# Shaping a minibinder for an Enterobacter tail fiber assembly protein

Let's begin with an isoleucine that offered its backbone for hydrogen bonding. It sat in a loop of our target, a tail fiber assembly protein from Enterobacter, and faced a loop of a 63-residue minibinder. Every structure and binding outcome here was computed, and none was checked by experiment.

The target sequence: MKTLGKFTRYTPTDKSRISEATFISELTGRGVIFLKDEKNVDWYDAQKTFTPDTMKVVFDDDNVIRFFSTDASMLNPVDMFVGELPLSDVPDGINIYGEWIFDQGKVVRRKYSKDELINMAEGQKKSLLNVAKEAIAPLQDAVDMNVSTKEEEQLLVEWKKYRVLLNRVNTSIAPDIEWPTVPN

The starting binder: QKRSDLSEEELKEVLKEKAPEFVKDPKDRAMIIKILNGEVDDIVSNQLRKLLKFTKAVLEELD

Predicted starting complex, target first:
């Protein structure tokens, strides 16, 4: 399993690459980016060295995964590294939202600073409060208009209890937060 | 001569029309179409190589 990079932009000097880039730039109106690693291996050539049917992950200087694909040709590792691992080793729930790192050939959950964990908990609390607001609004309308069912009244009570508990959540103790259970 | 009669825009349209025939991989085809539609900011070297191979094959058929 390989780890390649860092890939950076370069301007080719050989006539063939220059001519091809010029032709395509004229046809498309777009610039052409060439990437090479620190050993002067072009990304197009480097990707041929991967084992078939593996996952390729693009990660930055902090090891944070920014992209991944089983098809390396879909990846554009500008100022980044490319790691390879068996498909069976890819964790469920991998994403490109900064929650995962590539560490010594493995994809693992990102470790965050205390401040980052607090900010993430505050975002989660805000998101859950919005869900509660959207659930409560139609139930409250039904009660206010005297058209509520008993089931709607019971669900309104459960959502309001949830919102009370949620507002009391102390995010400063992240990640050791016990979130109240969502009603349903 | 048919080849030399094509404007840049006409060549793009011919390439888009021919993509299903010449580019069998759906991901490659979609990428090539995005590039030809100007929906890509920059072309990376592997995209360049795939687009060149495709374009050359179409141009050879037109000759």
């Amino acid at each position: 399993m390989k780890t390649l990079g860092k890939f950076t932009r370069y301007t080719p000097t050989d006539k063939s690459r220059i001519s091809e880039a010029t032709f395509i730039s004229e046809l498309t109106g777009r610039g052409v980016i060439f990437l090479k690693d620190e050993k002067n291996v072009d990304w197009y050539d480097a990707q041929k060295t991967f084992t078939p049917d593996t996952m390729k992950v693009v990660f930055d200087d902090d090891n944070v995964i920014r992209f991944f694909s089983t098809d390396a040709s879909m990846l554009n590792p500008v100022d980044m590294f490319v790691g390879e691992l068996p498909l069976s080793d890819v964790p469920d729930g991998i994403n490109i939202y900064g929650e995962w790192i590539f560490d010594q050939g493995k994809v693992v959950r990102r470790k965050y600073s205390k401040d980052e964990l607090i900010n993430m908990a505050e975002g989660q609390k805000k998101s859950l409060l919005n869900v509660a607001k959207e659930a409560i609004a139609p139930l409250q309308d039904a009660v206010d208009m005297n058209v509520s069912t008993k089931e709607e009244e019971q669900l309104l009570v459960e959502w309001k209890k949830y919102r009370v508990l949620l507002n009391r959540v102390n995010t400063s103790i992240a990640p050791d937060i016990e979130w109240p259970t969502v009603p349903n | 001569q048919k080849r030399s009669d094509l404007s840049e825009e006409e060549l793009k349209e011919v390439l888009k029309e021919k993509a299903p025939e010449f580019v069998k991989d759906p991901k490659d085809r979609a990428m090539i179409i995005k590039i030809l539609n100007g929906e890509v900011d920059d072309i990376v070297s592997n995209q360049l190589r795939k687009l060149l191979k495709f374009t050359k094959a179409v141009l050879e058929e037109l000759d």

Each trial was compared with the working design, the best one up to that point.

## Trial 1: K27->I

For K27->I, the predicted binding outlook was negative. This lysine in the binder's second helix had rested against target M74, and the variant could not be placed reliably. Perhaps the positive charge mattered, with target D71 nearby.

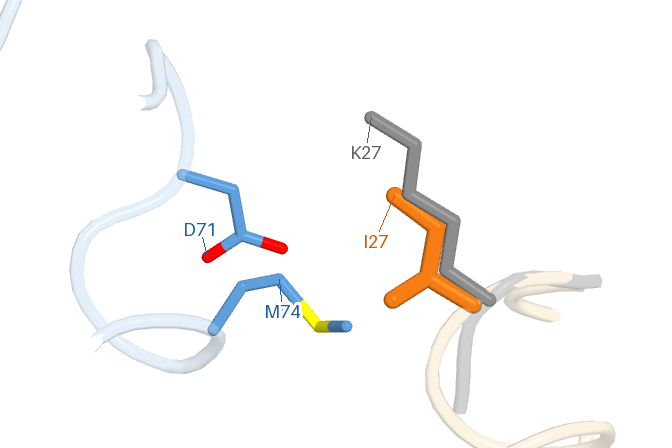
K27->I laid onto the earlier pose, with the old side chain gray, the new one orange, and target D71 and M74 blue. In every panel, a dashed line is a polar contact in that particular model; some don't hold up in repeat predictions, and the text doesn't count them.

## Trial 2: N46->D

N46->D had essentially no predicted effect on binding. In the binder's third helix, asparagine had hydrogen-bonded to the backbone of target S73. Aspartate bonded to that serine's side chain and touched target Y44, apparently an even trade. The working design kept asparagine.

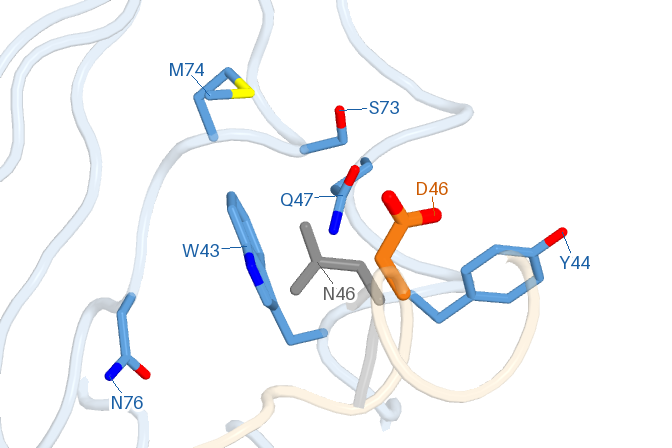
N46->D among target Y44, Q47 and S73.

## Trial 3: I43->W

Introducing I43->W lowered the binder's predicted affinity. This loop isoleucine had nestled against target T28, R30 and V32 while pairing its backbone with target G31 and I33. Tryptophan left the binding mode uncertain, possibly because its ring fitted poorly there.

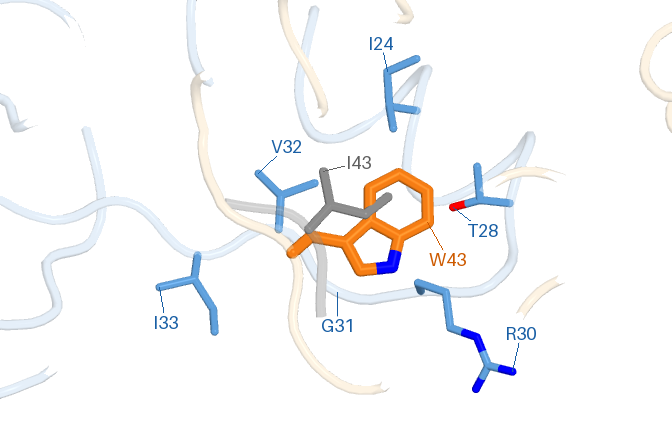
I43->W laid onto the earlier pose beside target T28, R30 and V32.

## Trial 4: Q47->E

With Q47->E on the binder, computed affinity increased over the working design. The third-helix glutamine had only grazed target N76, and glutamate made no lasting contact. Elsewhere, binder L15 met target L27, and binder N46 bonded to the backbone of target L75, so the benefit may have been indirect. The change was carried forward.

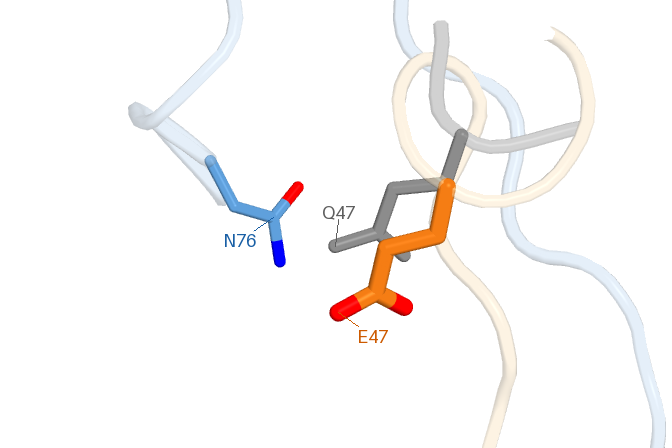
Binder Q47->E near target N76.

## Trial 5: I43->L and L51->H

Introduced together, I43->L and L51->H severely compromised predicted affinity. Binder I43 had fitted against target T28, R30 and V32, and third-helix L51 against target I24. No dependable complex emerged. Either altered branching or histidine's polarity could have been responsible.

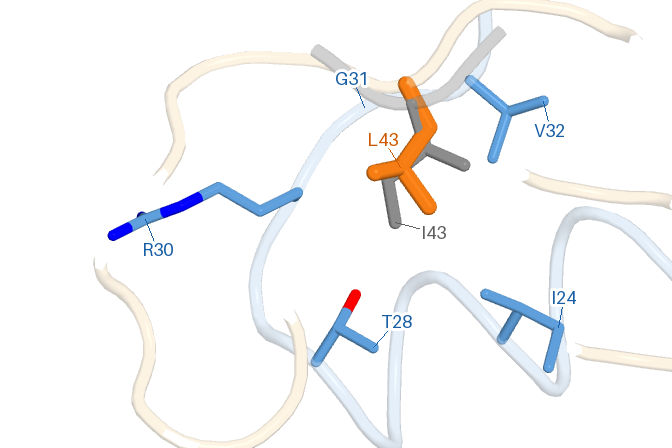
I43->L beside target I24, T28, R30 and V32.

## Trial 6: D28->N

D28->N was predicted to impair binding greatly. This second-helix aspartate had merely brushed target M74, yet its neutral counterpart left the binder without a convincing placement. The contacts did not explain the loss.

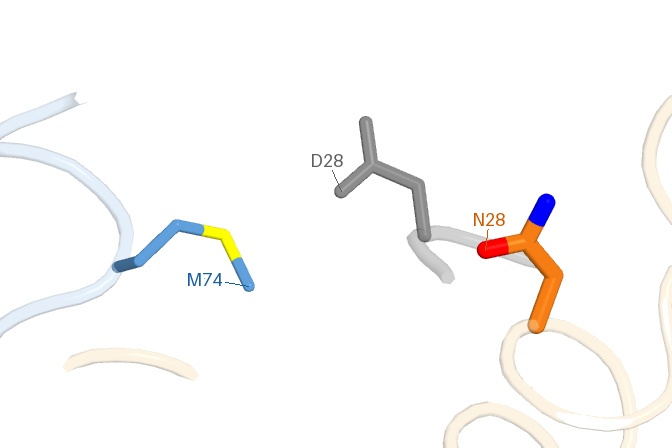
D28->N laid onto the earlier pose near target M74.

## Trial 7: R49->L

For R49->L, the modelled outlook was strongly negative. Although close to positively charged target R17, this third-helix arginine had formed a salt bridge with target E20 and leaned on target Y44. Leucine could offer neither that charge nor that reach, which may explain why its complex was uncertain.

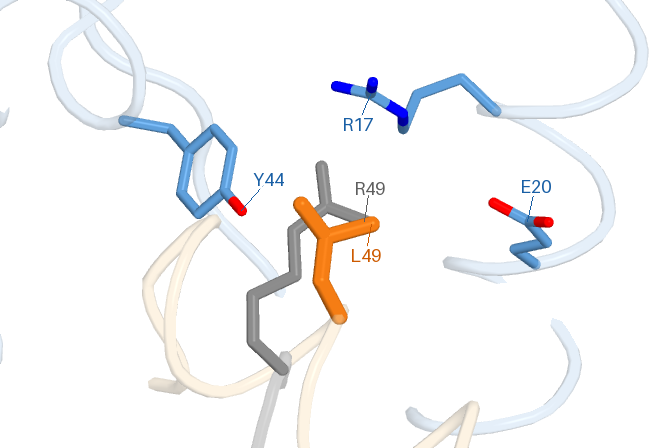
R49->L with target R17, E20 and Y44.

## Trial 8: N46->D and L48->R

The pair N46->D and L48->R was computed to be unfavorable. Binder N46 had bonded to target Q47 and the backbones of S73 and L75, while third-helix L48 covered target I24, V32 and F34. The variant had no trustworthy placement. A charge on that greasy patch was a plausible cause, though aspartate may have contributed.

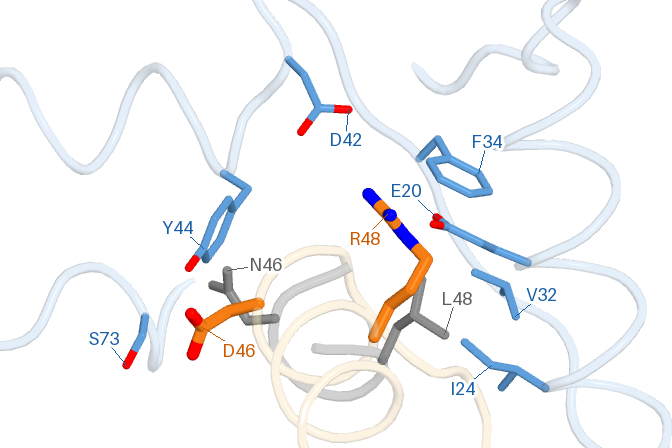
L48->R and N46->D with target I24, V32, F34 and S73.

## Trial 9: N46->D and R49->K

Introducing N46->D and R49->K sharply lowered predicted affinity. The changes put at risk asparagine's hydrogen bonds and arginine's contacts with target E20 and Y44, and no reliable arrangement resulted. Lysine kept the charge with less reach, but the two effects could not be separated.

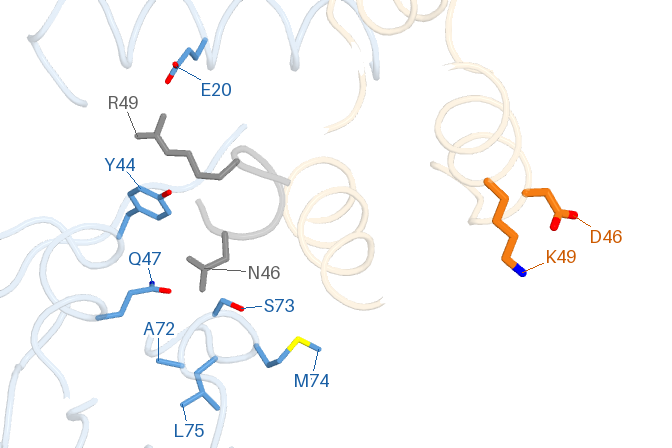
N46->D and R49->K laid onto the earlier pose near target E20, Y44, S73 and L75.

## Trial 10: I43->R

With I43->R, computed affinity fell far below that of the working design. A long, charged side chain replaced the compact one against target T28, R30 and V32, and the binder's position became doubtful. As with tryptophan, poor fit seemed likely.

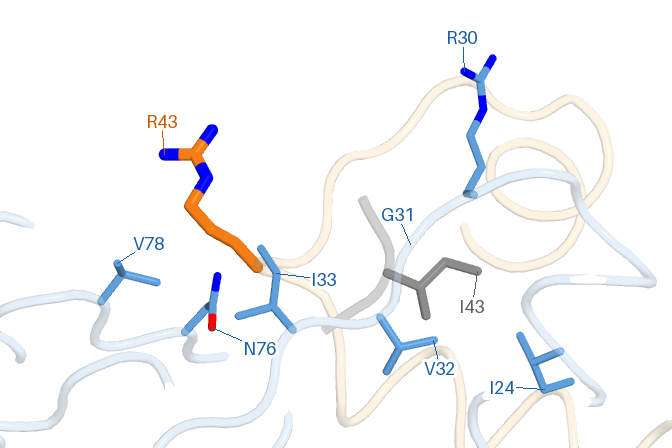
I43->R laid onto the earlier pose by target R30, G31, V32 and I33.

## Trial 11: L48->F

Introduced into the binder, L48->F improved predicted affinity. Phenylalanine kept leucine's contacts with target I24, V32 and F34 and also reached E20 and A21. The ring presumably filled this largely hydrophobic patch better, although binder N46 lost its bonds to target Q47 and L75, and binder L52 left target F23. F48 joined the working design.

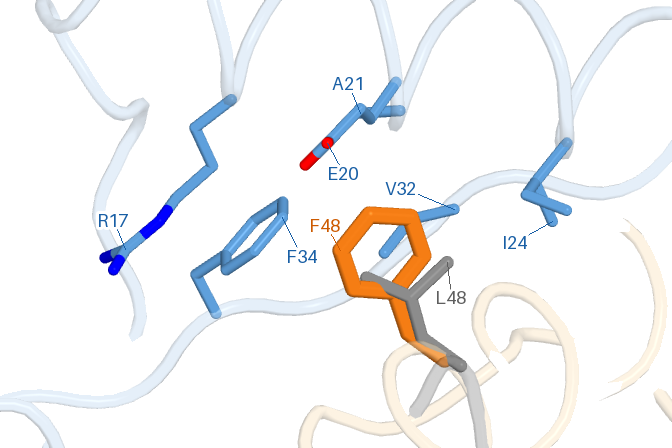
L48->F against target E20, A21, I24, V32 and F34.

## Trial 12: G38->S and F48->W

G38->S with F48->W was expected to impair binding. In the binder's loop, serine preserved glycine's backbone bond to target R30. Tryptophan stayed on the hydrophobic patch but lost target A21, and new contacts elsewhere did not compensate. The ring may have been too large, or the loop may have needed glycine's flexibility.

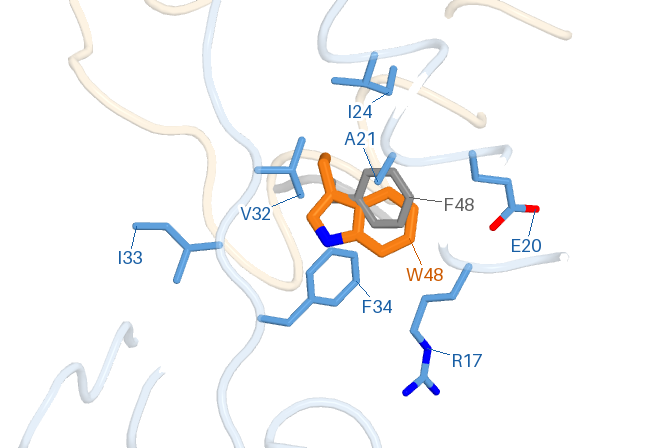
F48->W with target A21, I24, V32 and F34.

## Trial 13: V44->P and K56->E

For V44->P with K56->E, the predicted outlook was about neutral. Proline touched target N76 from the binder's loop, as valine had. In the third helix, glutamate turned a salt bridge with target E20 into a meeting of like charges. Perhaps that bridge mattered little, or gains such as binder N46 bonding to target Q47 offset it. Neither change was kept.

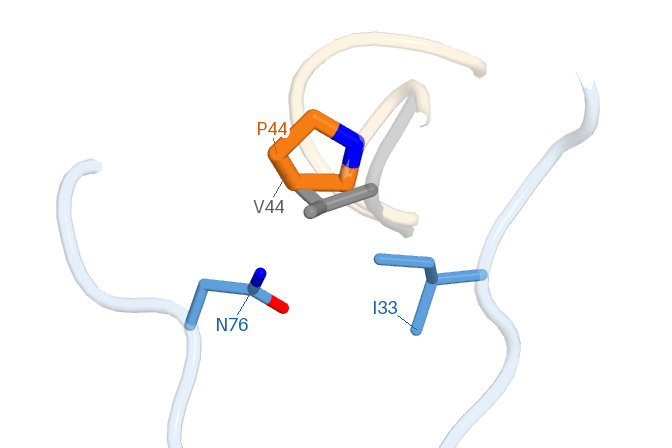
V44->P beside target I33 and N76.

## Trial 14: V40->L and I43->V

The combination of V40->L and I43->V was modelled as highly unfavorable. Binder V40 had bonded to target R30 through its backbone, which leucine could in principle also do, whereas valine trimmed the side chain facing target T28, R30 and V32. That cast suspicion on position 43, but with paired changes and no credible complex, the cause stayed open.

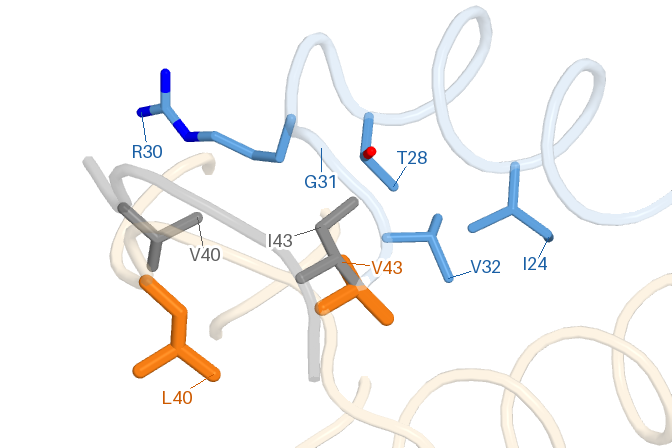
I43->V and V40->L near target T28, R30 and V32.

## Trial 15: K27->R and D42->E

Introducing K27->R and D42->E into the binder greatly raised its predicted affinity. The lysine had no persistent contact in the working design, whereas arginine formed a salt bridge with target D71 and lay against M74. In the loop, glutamate touched target I33 as aspartate had. Binder V44 also reached target I33, and binder N46 regained its bonds to target Q47 and L75. The new bridge was an appealing explanation, but neither change was tested alone. Both were carried forward.

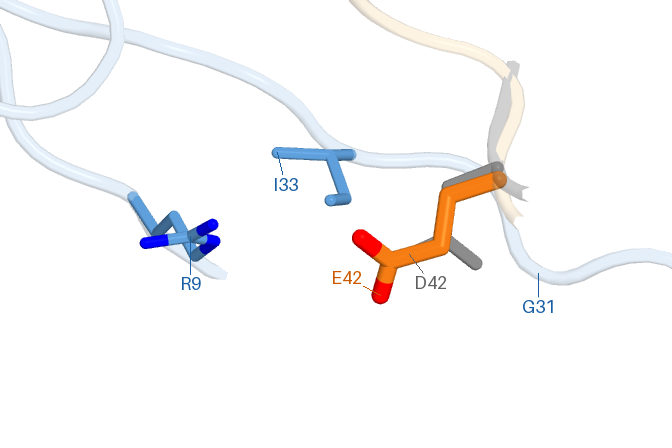
Binder D42->E with target R9, G31 and I33.

## Trial 16: N46->D

With N46->D, computed affinity dropped steeply from the working design. By now, asparagine bonded to target Q47 and the backbones of A72, S73 and L75, with its own backbone bonding to target N76. Aspartate only touched S73, the binder shifted, and binder V44 and K50 lost contacts. Recall that this change was neutral in trial 2. Aspartate's side chain cannot donate hydrogen bonds, which probably mattered more once this richer network had formed. Asparagine stayed.

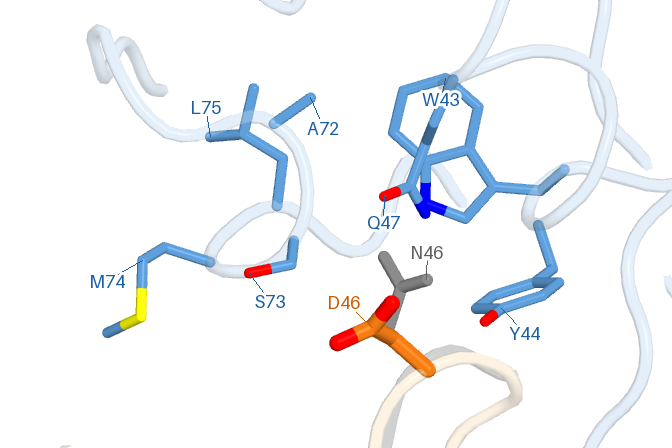
N46->D among target Q47, A72, S73 and L75.

## What the target wanted

The best design came from trial 15. It carried K27->R, D42->E, Q47->E and L48->F, and was predicted to bind far better than the start.

Its sequence: QKRSDLSEEELKEVLKEKAPEFVKDPRDRAMIIKILNGEVDEIVSNEFRKLLKFTKAVLEELD

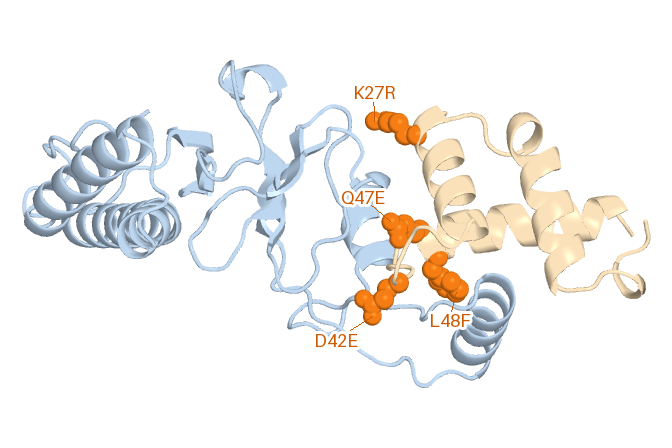
The whole final complex, with the target pale blue, the binder pale orange, and side chains that differ from the start as orange spheres.

So what did the predictions favor? They favored a binder loop paired with the backbone of target G31 and I33, with isoleucine at binder position 43. In the third helix, they preferred phenylalanine at 48 over target I24, V32 and F34, hydrogen-bonding asparagine at 46 beside target S73, and arginine at 49, which ended up against target Y44 and bridged to target D42. Binder R27, facing target D71, was favored together with E42, while acidic residues at binder positions 28 and 47 were preferred for less visible reasons.

The predictions argued against bulky or charged replacements at binder position 43, aliphatic residues at 27 or 49, and aspartate at 46 once its network was in place. More tentatively, since these came in paired changes, they also discouraged leucine or valine at 43 and arginine or tryptophan at 48.